A binder for this site on triosephosphate isomerase from Synergistota has two kinds of chemistry to satisfy at once. The target's helices present leucines, a valine and aromatic rings, with lysines, arginines and glutamates close beside them. Oily side chains like to be covered, while charges are costly to take out of water unless they are given a partner.

The target sequence was: MKRGKFIAGNWKMNKGTAESLAFLGDLAALLEEVKGFDSLVPDPVDLVLFPQAINLQSMEEYLKKNKINIKLGIQNIHWSLSGAFTGENSIVGALEAGASFALVGHSERRHLFAEDDELVAKKFCSCLENGLEPVLCVGETEIQRNNGSTEKVIEGQVKAVFARLKEDSVKKERIFIAYEPVWAIGTGLNATAGDAQQCCRFIRTLLSELGGPGLAARSIVAYGGSVKKSNSKGYLDQEDVDGLLVGGASLDPREFYGIILSAFQRVKDSRVQSK

The starting design, a 75-residue minibinder, was: MSRFRLTFEVERNDDDDDDDNLFVLAQLHELFQFLLDQTDDEKAAEKILEKFKRAVKLFLGDEADKYTLRMSVSR

Co-folded model of the target and the binder:
Amino acid sequence: MKRGKFIAGNWKMNKGTAESLAFLGDLAALLEEVKGFDSLVPDPVDLVLFPQAINLQSMEEYLKKNKINIKLGIQNIHWSLSGAFTGENSIVGALEAGASFALVGHSERRHLFAEDDELVAKKFCSCLENGLEPVLCVGETEIQRNNGSTEKVIEGQVKAVFARLKEDSVKKERIFIAYEPVWAIGTGLNATAGDAQQCCRFIRTLLSELGGPGLAARSIVAYGGSVKKSNSKGYLDQEDVDGLLVGGASLDPREFYGIILSAFQRVKDSRVQSK
Amino acid sequence: MSRFRLTFEVERNDDDDDDDNLFVLAQLHELFQFLLDQTDDEKAAEKILEKFKRAVKLFLGDEADKYTLRMSVSR
Repeated sequence: MKRGKFIAGNWKMNKGTAESLAFLGDLAALLEEVKGFDSLVPDPVDLVLFPQAINLQSMEEYLKKNKINIKLGIQNIHWSLSGAFTGENSIVGALEAGASFALVGHSERRHLFAEDDELVAKKFCSCLENGLEPVLCVGETEIQRNNGSTEKVIEGQVKAVFARLKEDSVKKERIFIAYEPVWAIGTGLNATAGDAQQCCRFIRTLLSELGGPGLAARSIVAYGGSVKKSNSKGYLDQEDVDGLLVGGASLDPREFYGIILSAFQRVKDSRVQSK
Repeated sequence: MSRFRLTFEVERNDDDDDDDNLFVLAQLHELFQFLLDQTDDEKAAEKILEKFKRAVKLFLGDEADKYTLRMSVSR
């Protein structure tokens, strides 16, 4: 089953405009020397960056002018299309600034800004209805993991969104979910590749139960721990890990390039024999 | 058809513990060998070698001086 790869960088609250454009220039130069490899792999690779919202428009203009195939996303989005929400960004504004994706339910928003499952579901559904691709972030805390509650927590987070989704959206859309165990974000700690596979497979099984096998097959499930160039291939080799949501390592164009190269690599011969 | 082989010899001159760059260089080697496997044209193989050399040098940047690098293509 071929559903593509999703390699995304979440810059969080880092980089001003000049630094953002310099990053794009550096990464584009590196990618130019491996241009065309995406046509030789069986799966397309989506490259996405989530900069600070204030940099979206200048980065989009730079990408278009220089014909660089990188998509942009917004780190936070409001569920209403307009209104008296001082400081928030609308879906319409994000789309006009060049965003194609939005992070929804990122652990930092859940824990530092009190976003609960109801708010996350509002954001997710509004994004789908208005043409912005939401990336649902799910994951357990260290306490929840130690108590054996990982799957129950993830199930609750995903079901809260599905309770609000319209059936027509489920039948026609693909869903982006990032599994980000809270204890691994920004800490240097990671789930093992096997643990990531187990959780991502559970998420895909849940998608099949909630939206049918077609939804599960076309949806993208990514891992978002402390990924770096040296460990990224191990995660991407897993059958149910379709991508990476990268934090600090995405701020360095050479580091992010190494992670991208892992998405271009072919799976070794053992899989070829089974097909 | 004749297969081309990309020979890549790399050694870090001043640090035995830094293998993160060597990991990426190995990825590049594997990817460019895959490209070579798709061609039997000697001119195309030489262009692939030149792109490989540029990719390696661009990735290493200022750190290139810390490495001894040998890159060639043969049948």

All structures and binding outcomes here were computed, and none has been checked by experiment. A script made each edit, or pair of edits, on the best design so far, which I'll call the template.

## Design 1: L31Q and F59K

It seemed from the prediction that L31Q and F59K, placed together in the template, were highly unfavorable to binding. L31, on the binder's first helix, had nestled among the target's F37, L261, F264 and Q265. F59, on its second helix, had rested against the target's R254 and Y257, with a backbone hydrogen bond to R254.

With both replaced, the binder could not be placed reliably on the target. Trading oily side chains for polar ones probably removed much of the reward for docking, though the damage could not be divided between the edits. Neither was kept.

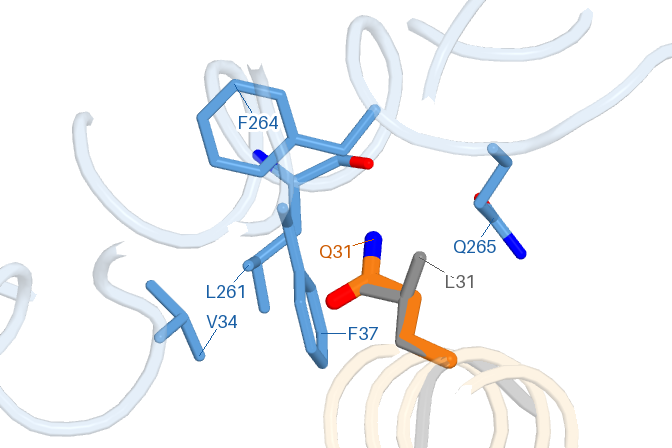
L31Q laid onto the earlier design's pose, with the old side chain in gray, the new one in orange and target residues V34, F37, L261, F264 and Q265 in blue. Throughout, dashed lines are the polar contacts of just the one model drawn; the text follows the consensus of the predictions, so the two can differ.

## Design 2: E30N and R54Y

The E30N and R54Y mutant was expected to bind far less avidly than the template. On the first helix, E30 had made a hydrogen bond to the target's Q265 and a salt bridge to its K268, whereas asparagine only grazed Q265. On the second, tyrosine still leaned on the target's E33 but could not reproduce arginine's salt bridge to it.

The binder's Q27, L31 and F32 also lost contacts, suggesting a wider disturbance. Either edit could have been responsible, and the template stayed as it was.

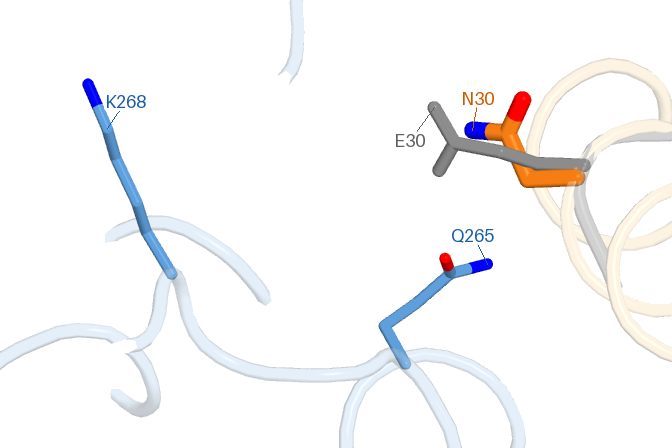
E30N beside target residues Q265 and K268.

## Design 3: E30D and K51H

With E30D and K51H in place, predicted binding was about the same as for the template. Aspartate, one carbon shorter than glutamate, lost the bridge to the target's K268 and hardly reached its Q265. On the second helix, histidine formed a hydrogen bond to the target's E33, which lysine had simply lain against.

Either the contacts of the binder's E30 mattered little, or gains elsewhere offset their loss. The pair was not carried forward.

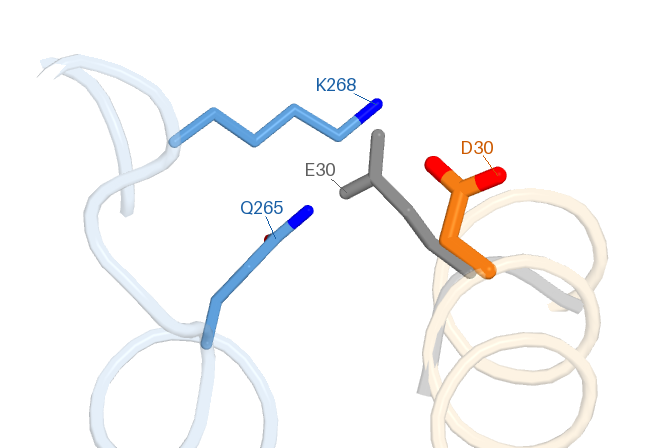
E30D with target residues Q265 and K268.

## Design 4: F59R

If I had to sum up the prediction for F59R in two words, they would be "far worse". Phenylalanine had sat against the target's R254 and Y257, but with arginine no dependable binding arrangement emerged.

A likely reason is that the edit removed an aromatic ring while bringing a positive charge next to the target's R254. It was discarded, and it suggested that F59K might have been enough to undo design 1.

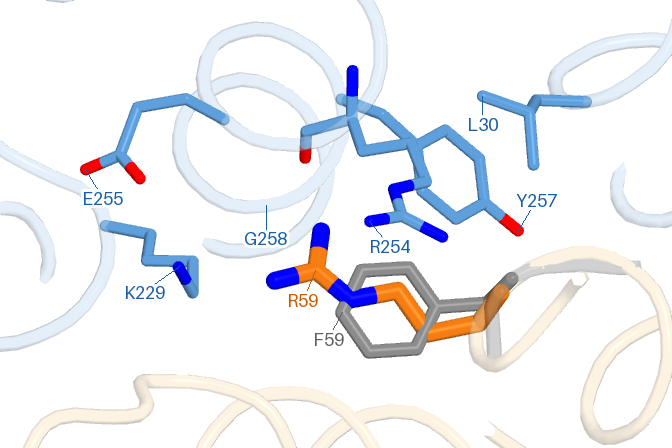
F59R laid onto the earlier design's pose, among target residues including L30, R254 and Y257.

## Design 5: E30N

For E30N alone, predicted affinity came back flat. Asparagine gave up the hydrogen bond to the target's Q265 and the salt bridge to its K268, keeping only faint contact with each.

Those bonds therefore looked dispensable, and the drop in design 2 most likely came from R54Y, alone or in combination with E30N. The starting design remained the template.

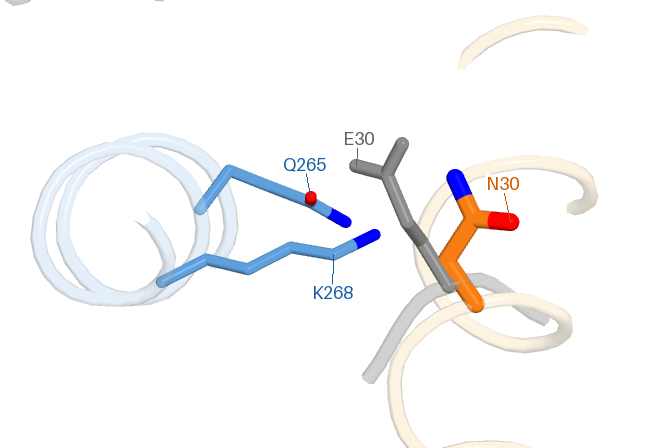
The single edit E30N near target residues Q265 and K268.

## Design 6: D20E and F34D

Modelled binding after D20E and F34D was better than that of the template. Both sat on the first helix. D20 had touched the target's K229, and the longer glutamate made a salt bridge with it, despite lying near the like charge of the target's E255. F34 had lain against the target's L40 and R266, and aspartate instead paired with the charge on R266.

The new bridges plausibly explained the gain, although neither edit could claim it alone. Both entered the template.

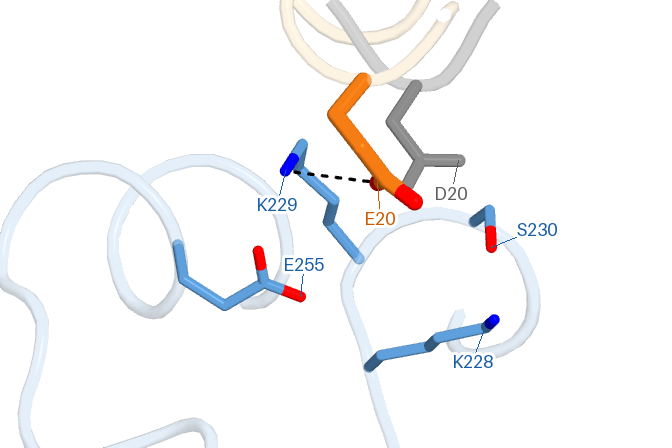
D20E with target residues K228, K229, S230 and E255.

## Design 7: T39V and K51R

T39V and K51R, added to the new template, appeared favorable to binding in the prediction. Binder position 39, in a loop, had no lasting contact with the target before or after. K51 had formed a salt bridge with the target's E33 in this template, while arginine donated hydrogen bonds to the target backbone at E33 and K35.

Arginine's broad, donor-rich tip suits backbone carbonyls, which makes it a tempting explanation, but an indirect effect of the valine could not be excluded. Both edits were kept.

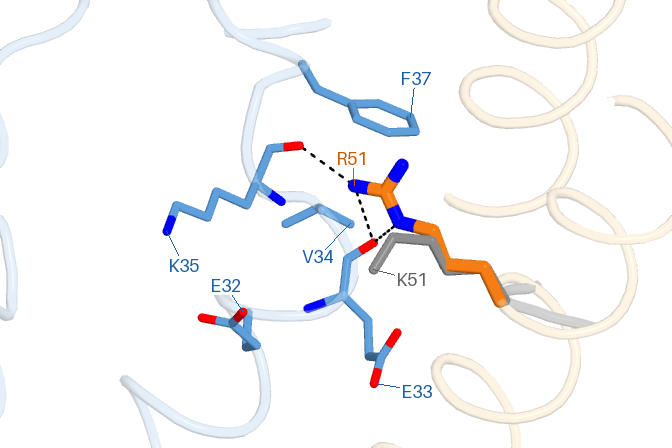
K51R alongside target residues E32, E33, V34, K35 and F37.

## Design 8: F23I

The F23I mutant was predicted to bind more avidly than the template. This first-helix phenylalanine had touched the target's loop residues K229 and S230, and isoleucine kept only S230. Farther along the helix, the binder's Q38 gained a hydrogen bond to the target's S39, while the binder's R51 lost its bond to the target's K35.

These mixed changes did not clearly explain the gain, though a smaller side chain may have let the helix settle more comfortably. F23I joined the template.

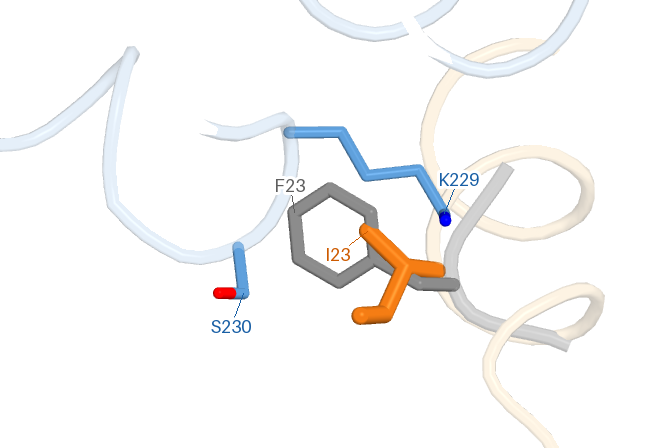
F23I next to target residues K229 and S230.

## Design 9: F59H

With F59H in place, computed binding was weaker than for the template. Histidine preserved the backbone hydrogen bond and the contact with the target's R254, but no longer lay against its Y257.

The smaller, more polar ring probably covered this patch less well, although the penalty was milder than arginine's. Phenylalanine stayed.

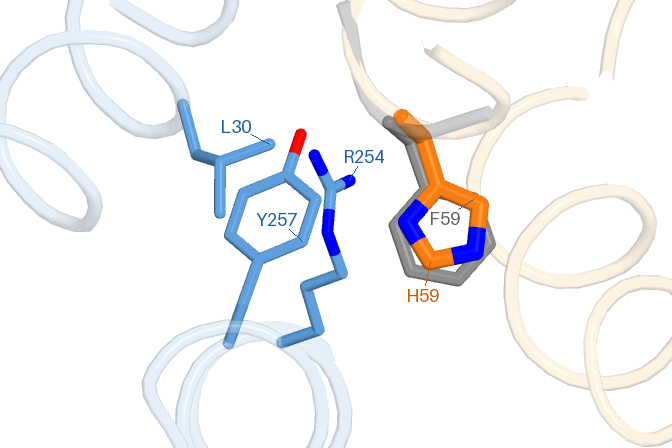
F59H with target residues L30, R254 and Y257.

## Design 10: N21D

In a word, the forecast for N21D was "worse". On the first helix, N21 had made a hydrogen bond to the target's R254, but aspartate found no consistent partner on the target.

An acid near an arginine sounds attractive, yet no salt bridge formed. Repulsion from the binder's neighboring E20 or the target's E255 may have interfered. The edit was dropped.

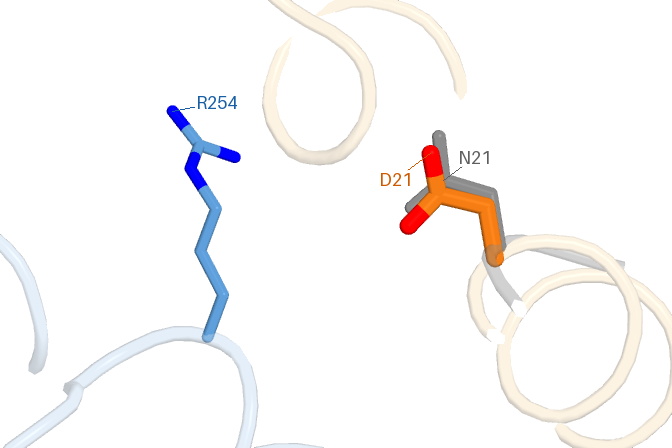
N21D and target residue R254.

## Design 11: E20D and D34F

For E20D and D34F, which reversed design 6, predicted affinity went down. The shortened acid only brushed the target's K229, and the restored phenylalanine touched the target's L40 and R266 with no charge to offer.

Both salt bridges were gone, supporting the earlier reading without separating the two positions. The template kept E20 and D34.

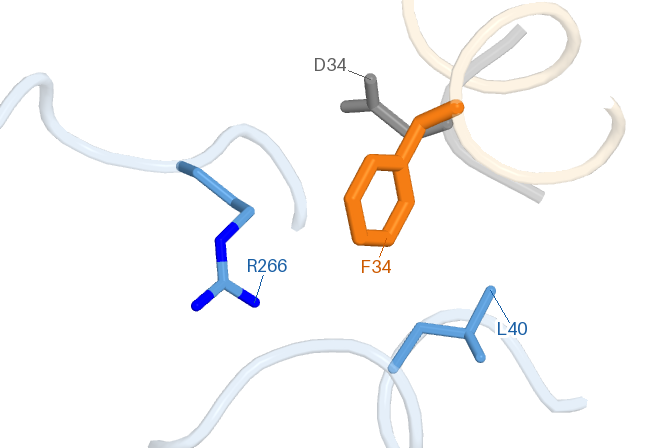
D34F beside target residues L40 and R266.

## Design 12: E20D and D34S

Binding after E20D and D34S was modelled as worse than that of the template. Aspartate touched the target's K229 without a salt bridge and remained close to its E255. Serine lost the bridge to the target's R266 and scarcely met its L40.

Alongside E20D, then, neither a large oily residue nor a small polar one at binder position 34 matched the template. The missing charge pairs were the likely common cause, and the template was unchanged.

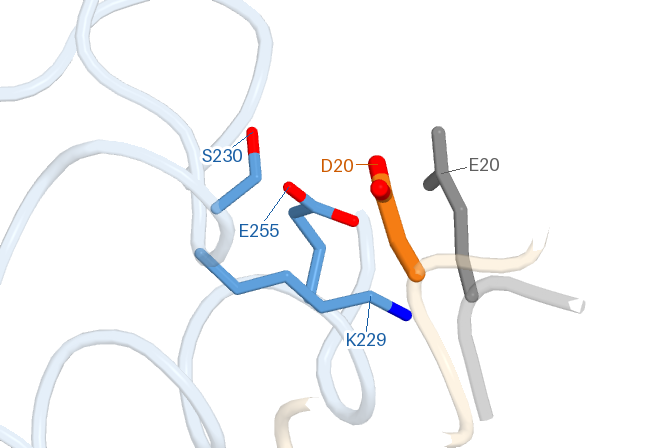
E20D with target residues K229, S230 and E255.

## Design 13: L35A

It seemed that L35A, placed in the template, was unfavorable to predicted binding. This first-helix leucine had spanned the target's F37 and L40, while alanine reached only F37. The binder's L31 and D34 also lost touch with the target's L40.

A methyl group was probably too small to fill this oily patch, and new contacts from the second helix did not make up the difference. Leucine was retained.

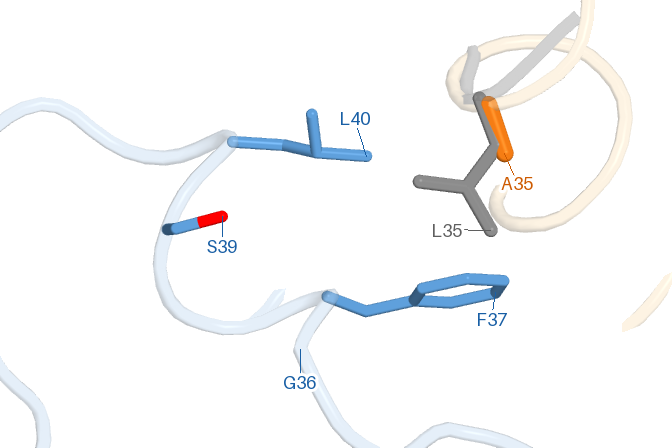
L35A among target residues G36, F37, S39 and L40.

## Design 14: F59Y

The F59Y mutant was expected to bind about as well as the template. Tyrosine kept the backbone hydrogen bond to the target's R254 and lay against both that residue and the target's Y257.

Set beside arginine and histidine, it suggested that a six-membered aromatic ring was what mattered, with the added hydroxyl merely tolerated. The edit was not adopted.

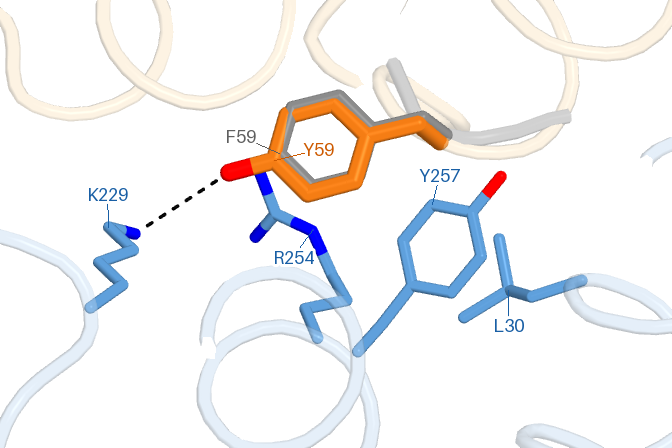
F59Y with target residues L30, K229, R254 and Y257.

## What this target wants

The best overall was design 8, which carried D20E, F23I, F34D, T39V and K51R. Its interface was modelled with confidence, and its predicted binding was far better than the starting design's.

Its sequence was: MSRFRLTFEVERNDDDDDDENLIVLAQLHELFQDLLDQVDDEKAAEKILERFKRAVKLFLGDEADKYTLRMSVSR

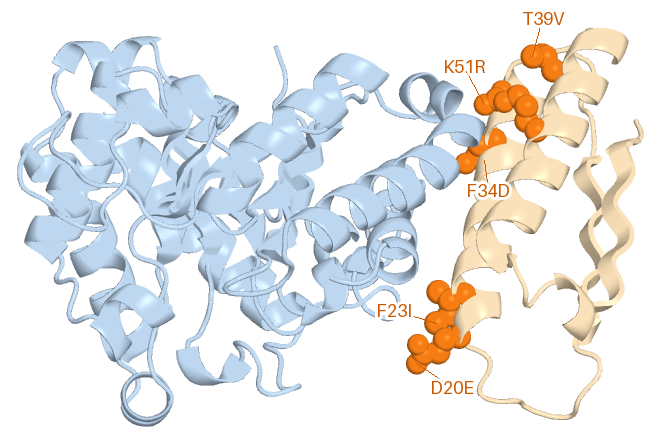
The whole final complex, with the target in pale blue, the binder in pale orange and the side chains that differ from the start as orange spheres.

The predictions favored a well-filled hydrophobic center. The binder's L28, L31, F32 and L35 covered the target surface around F37, L40 and L261, although only L35 was tested alone. Binder position 59 did best with phenylalanine or tyrosine against the target's R254 and Y257.

Around that center, they favored polar groups that reached a partner. The binder's E20 and D34, tested together, paired with the target's K229 and R266. Its neutral N21 bonded to the target's R254, and its R54 bridged to the target's E33. Isoleucine was preferred to phenylalanine at binder position 23, and K51R was favored together with T39V, while position 30 tolerated asparagine.

The changes to avoid, by these predictions, were a positive charge or histidine at binder position 59, alanine at 35, aspartate at 21, the joint loss of the salt bridges from 20 and 34, and probably tyrosine at 54.